# Substitutions in a helical minibinder against a Listeria AraC family protein

The site on this target posed a problem of covering a broad, largely nonpolar surface, rich in phenylalanine and tyrosine, while accommodating the hydroxyl, amide and charged groups scattered through it. The target was an AraC family helix-turn-helix regulatory protein from Listeria aquatica, possibly a single domain of it, and the binder was a 68-residue minibinder with three helices. All structures and binding effects described here were computed; none was measured.

Target sequence: MQVTDLQIKTIASNVGFRSFPSFNRQFKQLYKETPKEYHKKASKKAEPTLAFQIYMYMTENFKLDLSLSSLEKVFFTSRKNIEQALQTTFQMNARELATFIKISYTKSFIQTTSLSFSQISDLAGFTSVRSFNRAFLGEVGMTPREYKKSLPE

Starting binder sequence: MNKKLRKRLKSLLKLVFPDPEEVDSKVDWFEEKFEKLANGKPTREDMEEFQDMFIILKFLMKLEEAKQ

Folding the sequences together gives this model.
């Protein structure tokens, strides 16, 4: 068992998870001197790739609309450029990356809270428990209930 | 990853790891994953490991705020 898994459960129980968007913004301030979040020169060596910029945007804003249309507006670039960047770096399209990120948060919620799967689905920005269950099975290879049972005590 | 971020990571990880060598090892590990995602070609496993640590760090920032 990784020490972080046990310590995450302890930390989450003590502080709660109601403020994920606020917490994400505070963490983002630690990256202020790294990539500018939008409209940056893509070729600077000190700047992360477009793919990573999209990745960080999605992980900071996973409850927002992460459609290609929204990403085009956020990054002022074409959906073709977005999909090419994500395919080159992550071998994923935008929907797959967004799903990966949302499911990673739900795994953490299962490990660290006593919330119902319906509540976890809602916190992660899924439109329904059914869509959450389907996405979780696809990304993790087991149901949320099976995953919870597989966790060490 | 910049020097401010590295220093902040150490501060956060000291909240749960009393051994300074373990803290340094975890910071080095996270920096490796961060650079791979930011500038390399991460595997699915690299992405999962980065995401797990990133979420942990979010939780530690919240805990630090609660202690203030």

In the starting model, binder helix 3 supplied most of the contacts. Helix 2 and the following loop lay against target F52, Y55 and F90, and helix 1 reached target L30 and Y31. Each variant was built on, and compared with, the best design so far, called the current lead. Substitutions always refer to the binder.

## P42D

Relative to the starting design, P42D was predicted to make the interaction with the target much weaker. The proline, in the loop before helix 3, had packed against target T89 and F90, whereas the variant could not be placed reliably. Aspartate probably both loosened the loop and brought a charge to a nonpolar contact.

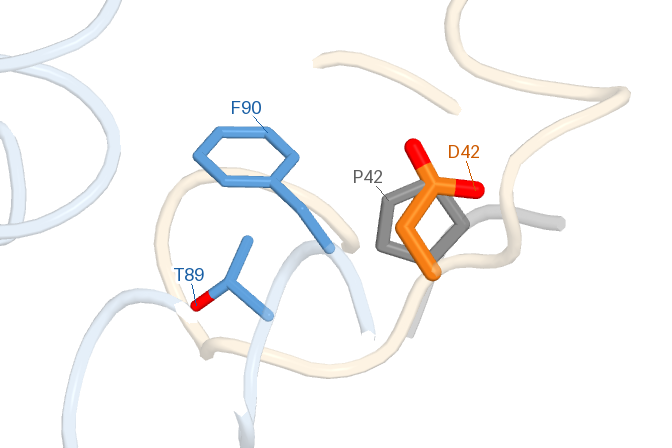
P42D beside target T89 and F90, with the old side chain in gray, the new one in orange and target residues in blue. Dashes in these pictures mark polar contacts in a single prediction; the text goes by what most predictions agree on, which may be fewer bonds.

## L57N

The L57N variant was modelled as a far weaker binder than the current lead. This helix 3 leucine had only grazed target F23 and F27, yet no dependable complex emerged without it. Such light contact did not explain the loss; asparagine, polar and poorly suited to helices, may have disturbed the binder's own fold.

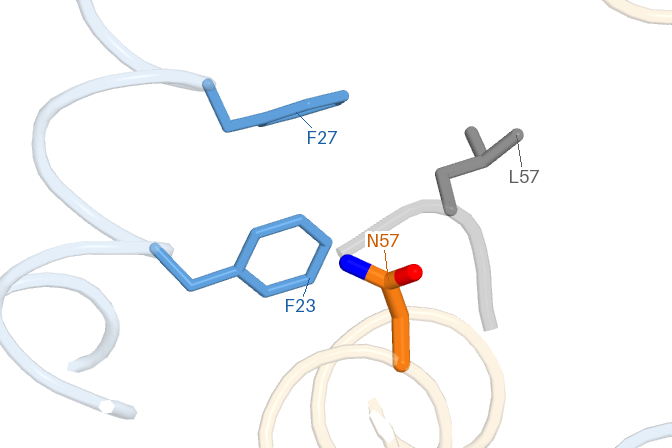
L57N near target F23 and F27, with the variant laid onto the earlier design's pose.

## R8H and F30R

There was reason to expect that R8H with F30R would weaken binding severely. In helix 1, R8 had rested on target L30, while F30 in helix 2 had no persistent target contact. The variant's position on the target was uncertain. An arginine in place of F30 may have disrupted packing within the binder, but the two effects could not be separated.

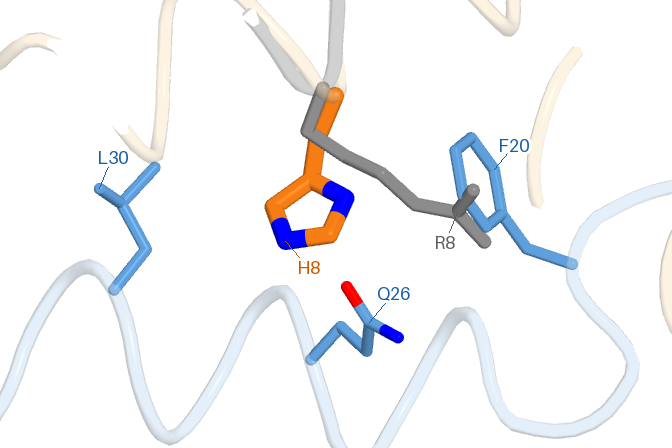
R8H with target F20, Q26 and L30.

## E48D and F54N

The predicted affinity of the E48D/F54N variant came out far behind that of the current lead, and no reliable binding mode was found. In helix 3, E48 had lain against target F100, and F54 against target F27, M56 and T59. Losing a large ring from this nonpolar patch was a plausible cause, although the shorter aspartate could also have contributed.

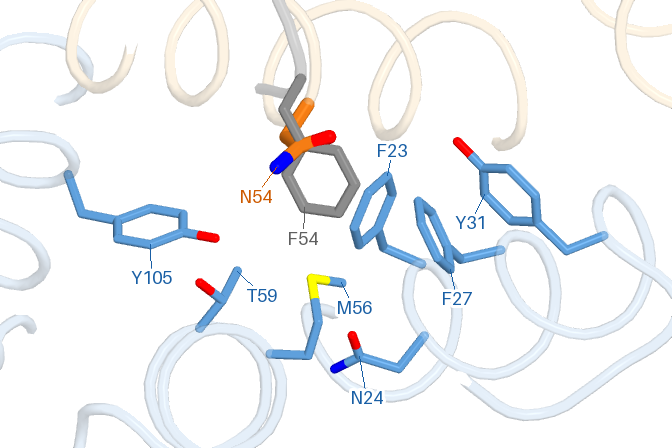
F54N among target F23, N24, F27, M56 and T59.

## L5P, L37I and L57H

For L5P, L37I and L57H together, computed binding was much lower. In helix 2, I37 retained the leucine's contacts with target F52 and Y55. P5 kept target Y31 but lost L30, which H57 now reached. The binder shifted, losing hydrogen bonds from its A38 to target T49 and from its Q51 to target S104. Proline in helix 1 and another polar residue at position 57 were both plausible liabilities.

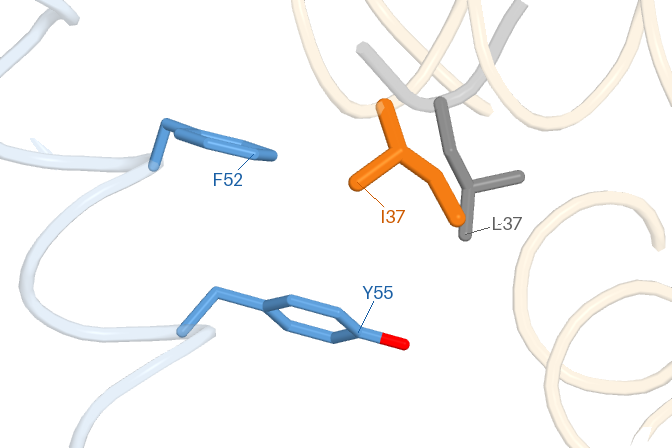
L37I beside target F52 and Y55.

## A38R, I55V and F59Y

Relative to the current lead, A38R, I55V and F59Y were predicted to weaken the interaction. R38 bonded to the backbone of target A46, but the alanine's backbone hydrogen bond with target T49 disappeared. In helix 3, V55 exchanged target S104 for F17, and Y59 met target V15 in place of I8, F17, F20 and S108. Binder Q51 and K58 also lost hydrogen bonds, suggesting a less favorable seating of this helix. The starting design remained the lead.

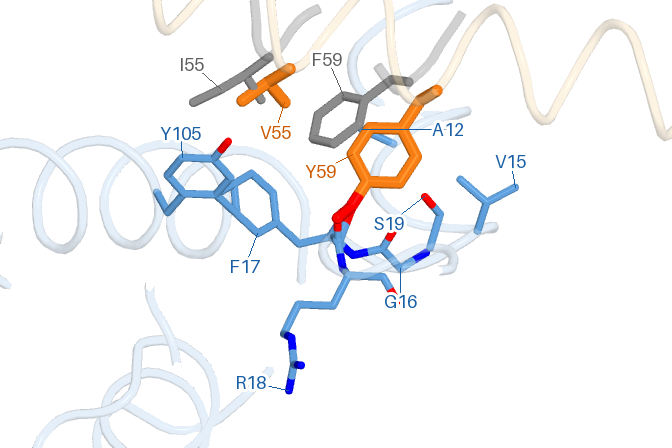
F59Y and I55V with target A12, V15, F17 and Y105.

## L37M

The L37M variant was modelled as a stronger binder than the current lead. Methionine preserved the packing on target F52 and Y55 and extended it to F90, probably because its longer, flexible side chain could reach further among the rings. Binder L5 gained contact with target F27, and binder F50 with target F52, although binder K58 lost its hydrogen bond to the backbone of target T59. L37M was carried forward.

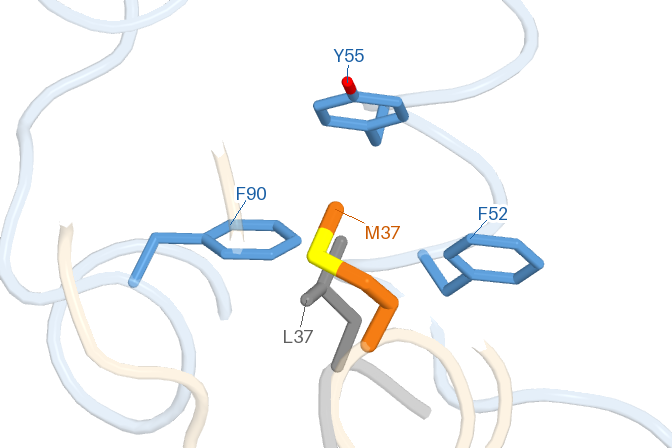
L37M among target F52, Y55 and F90.

## G40K, L60I and L63A

There was reason to expect that G40K, L60I and L63A would together weaken binding. Loop position 40 only brushed target T89 before and after, and I60 and A63 in helix 3 made marginal contacts around target I11 and V15. Elsewhere, binder M61 lost target Q26, and binder K62 came close to target R18, a like charge. Repulsion or the loss of a flexible loop glycine may have mattered, but neither was tested alone.

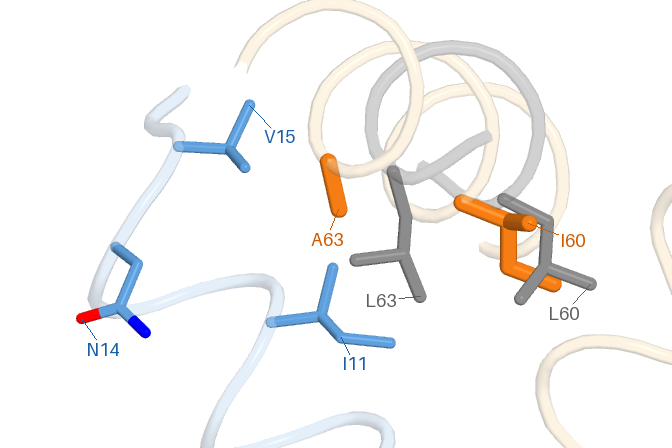
L63A and L60I near target I11, N14 and V15.

## N39Y and E45K

The predicted affinity of the N39Y/E45K variant came out ahead of that of the current lead. At the end of helix 2, the asparagine had scarcely reached target T49, whereas tyrosine packed on target E47 and P48, and binder A38 also gained P48. Position 45 had no lasting target contact with either side chain. A ring lying against the target loop was the more visible explanation, though a charge effect remained possible. Both substitutions were carried forward.

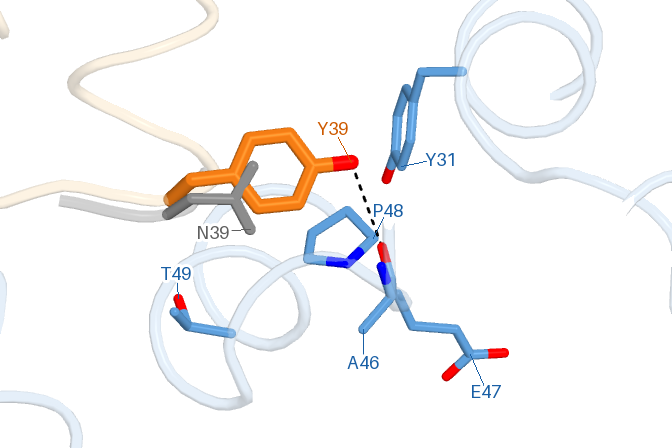
N39Y beside target A46, E47, P48 and T49.

## K41Q and F59I

For K41Q with F59I, computed binding was essentially steady. The loop glutamine made a hydrogen bond to the backbone of target T88, which the lysine had only skimmed. I59 kept target A12 and F17 and exchanged V15 for I11, while binder A38 lost target P48. Position 59 apparently did not require a ring, and the lead was retained.

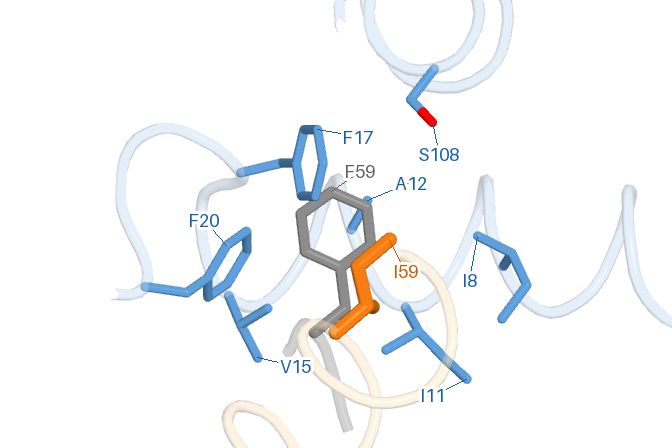
F59I among target I11, A12, V15 and F17.

## F54Y

Relative to the current lead, F54Y made the predicted interaction neither stronger nor weaker. Tyrosine kept the packing on target F23, F27 and M56, added T59 and E60, and formed a hydrogen bond to E60. Binder K58 also gained a salt bridge with target E60. The cost of stripping water from these polar groups may have offset their pairing. The substitution was not adopted at this point.

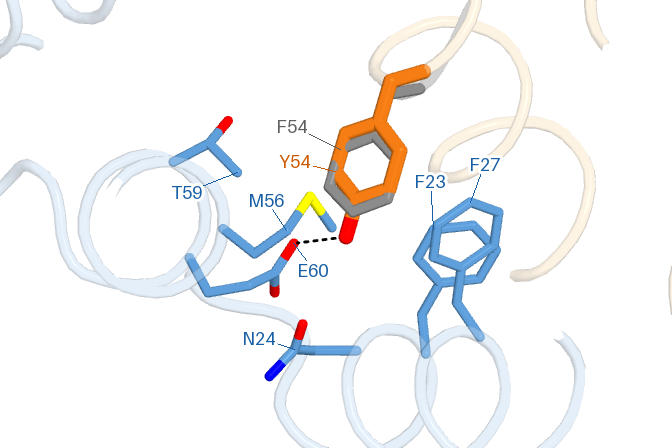
F54Y with target F23, F27, M56, T59 and E60.

## L9V, F54Y and F59K

The L9V/F54Y/F59K variant was modelled as a stronger binder than the current lead. Position 9 in helix 1 remained without stable target contact. Y54 preserved the ring's packing, added target T59 and this time bonded to target N24. K59 kept target A12 and V15, presumably through its hydrocarbon stem, but lost F17. Binder F50 gained target M56, while binder R8 and A38 each gave up packing. Because F54Y alone had been neutral, the gain appeared to need at least one of the other substitutions. All three were carried forward.

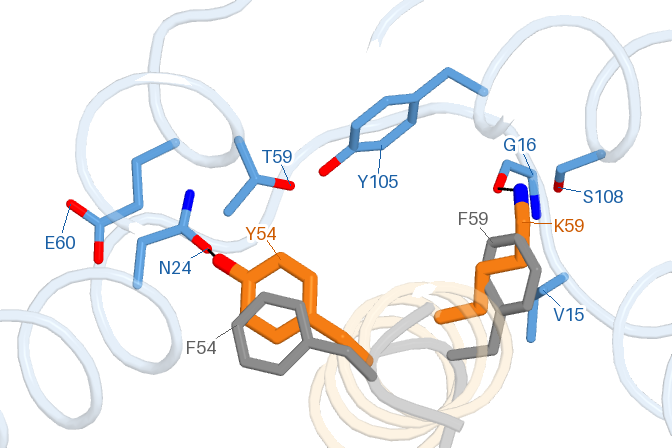
F54Y and F59K with target V15, N24, T59 and E60.

## K62A

There was reason to expect that K62A would leave binding about the same. Near the end of helix 3, alanine maintained the lysine's contact with target F20 and removed the positive charge beside target R18. That repulsion was probably mild, and the lysine was kept.

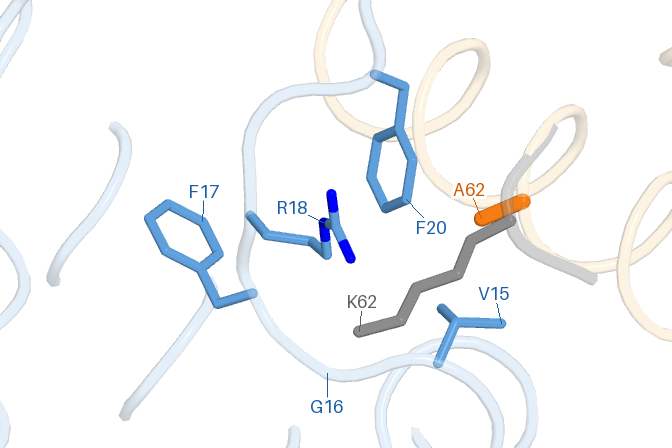
K62A near target R18 and F20.

## P18D, Q51M and K62A

The predicted affinity of the P18D/Q51M/K62A variant came out even with that of the current lead. Loop position 18 had no regular target contact in either form, and A62 again rested on target F20. In helix 3, M51 replaced the glutamine's hydrogen bonds to target Y55 and T59 with packing, and exchanged target F100 for I101. Binder M47 gained a backbone hydrogen bond to target Y55, which may have compensated. The lead was unchanged.

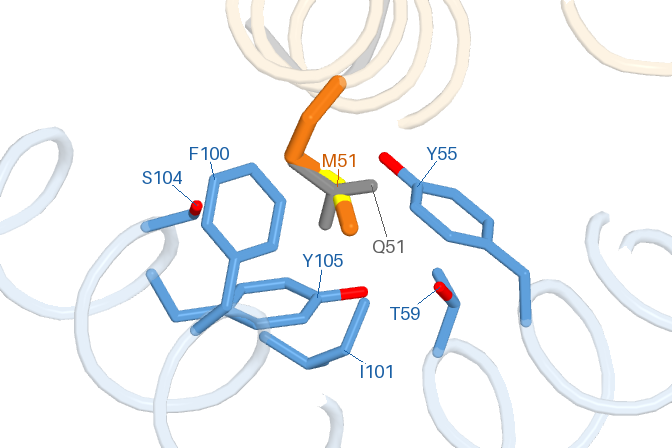
Q51M among target Y55, T59, I101 and S104.

## K4E and Q51M

For K4E with Q51M, computed binding was again steady. In helix 1, E4 reached target L30, where the lysine had made no persistent contact. M51 packed on target Y55, T59, I101 and S104, but binder I55 lost target S104 and binder L57 lost target F23. The gains and losses seemed to balance, and neither substitution was kept.

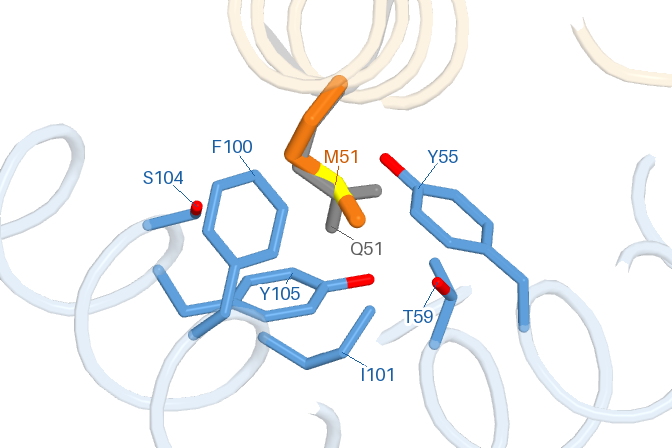
Q51M with target Y55, T59, F100, I101 and S104.

## L5E, L60Q and E65L

Relative to the current lead, L5E, L60Q and E65L made the predicted interaction neither stronger nor weaker. The binder shifted, and position 5 left target F27 and L30 for F17. Q60 lost the leucine's contact with target I11, and position 65 remained out of contact. Binder F30 and F34 lost target F27, while hydrogen bonds formed from binder A38 to target T49 and from binder K59 to target T112. The rearrangement may have masked the lost nonpolar packing. The lead stood.

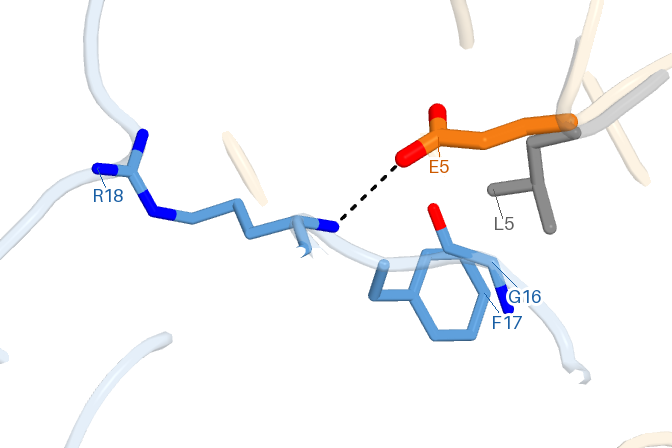
L5E near target G16, F17 and R18, with the old binder laid onto the new pose.

## Q51M

The Q51M variant was modelled as binding about as well as the current lead. Methionine packed on target Y55, T59 and I101, and binder M47 again bonded to target Y55 through its backbone, while binder Y39 lost a hydrogen bond to the backbone of target A46. Tested alone, the substitution supported the inference that nonpolar packing could stand in for the glutamine's hydrogen bonds without surpassing them. Q51 was retained.

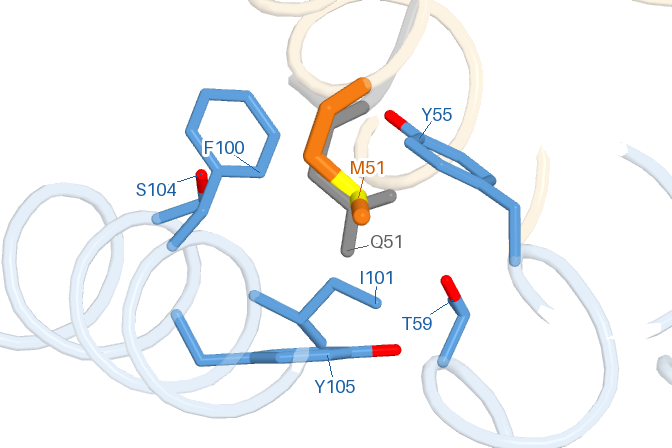
Q51M beside target Y55, T59 and I101.

## The resulting design

The best design overall carried L9V, L37M, N39Y, E45K, F54Y and F59K. It was predicted to bind far more strongly than the starting design, with a confidently modelled interface.

Final binder sequence: MNKKLRKRVKSLLKLVFPDPEEVDSKVDWFEEKFEKMAYGKPTRKDMEEFQDMYIILKKLMKLEEAKQ

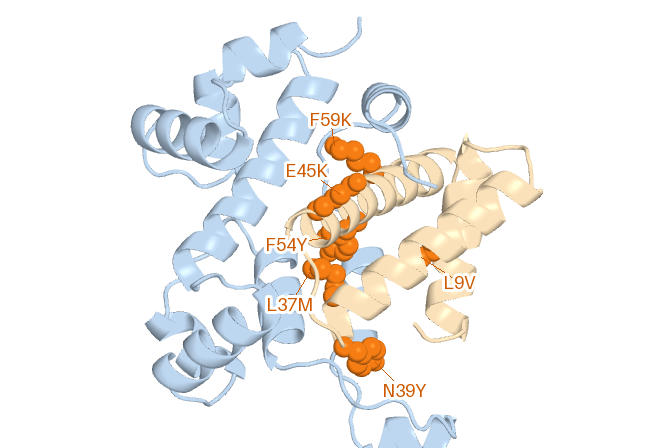
The final complex, with the target in pale blue, the binder in pale orange and the side chains that differ from the start as orange spheres.

## What the target favored

The predictions favored nonpolar coverage of the target's aromatic patches. Binder M37, P42, M47 and F50 covered the region around target F52, Y55 and F90, with methionine at 37 the only gain traced to a single substitution. Around target F23, F27 and M56, the better designs had phenylalanine or tyrosine at binder position 54 and leucine at 57. Tyrosine at 39, against the target loop from K45 to P48, also accompanied a gain.

The final model supplemented this packing with hydrogen bonds from binder A38 to target T49 and binder K58 to target Y105, and a salt bridge from binder R44 to target E139. Binder position 51 accepted glutamine or methionine, 62 lysine or alanine, and 59 isoleucine or lysine within combinations.

The predictions argued most clearly against aspartate at binder position 42 and asparagine at 57. Asparagine at 54, arginine at 30 and proline in helix 1 were suspect, although tested only alongside other substitutions. Added hydrogen bonds or relief of a like-charge contact did not by themselves improve predicted binding, so the favored approach was to preserve the loop proline and the hydrophobic residues of helix 3 while extending packing onto neighboring target rings.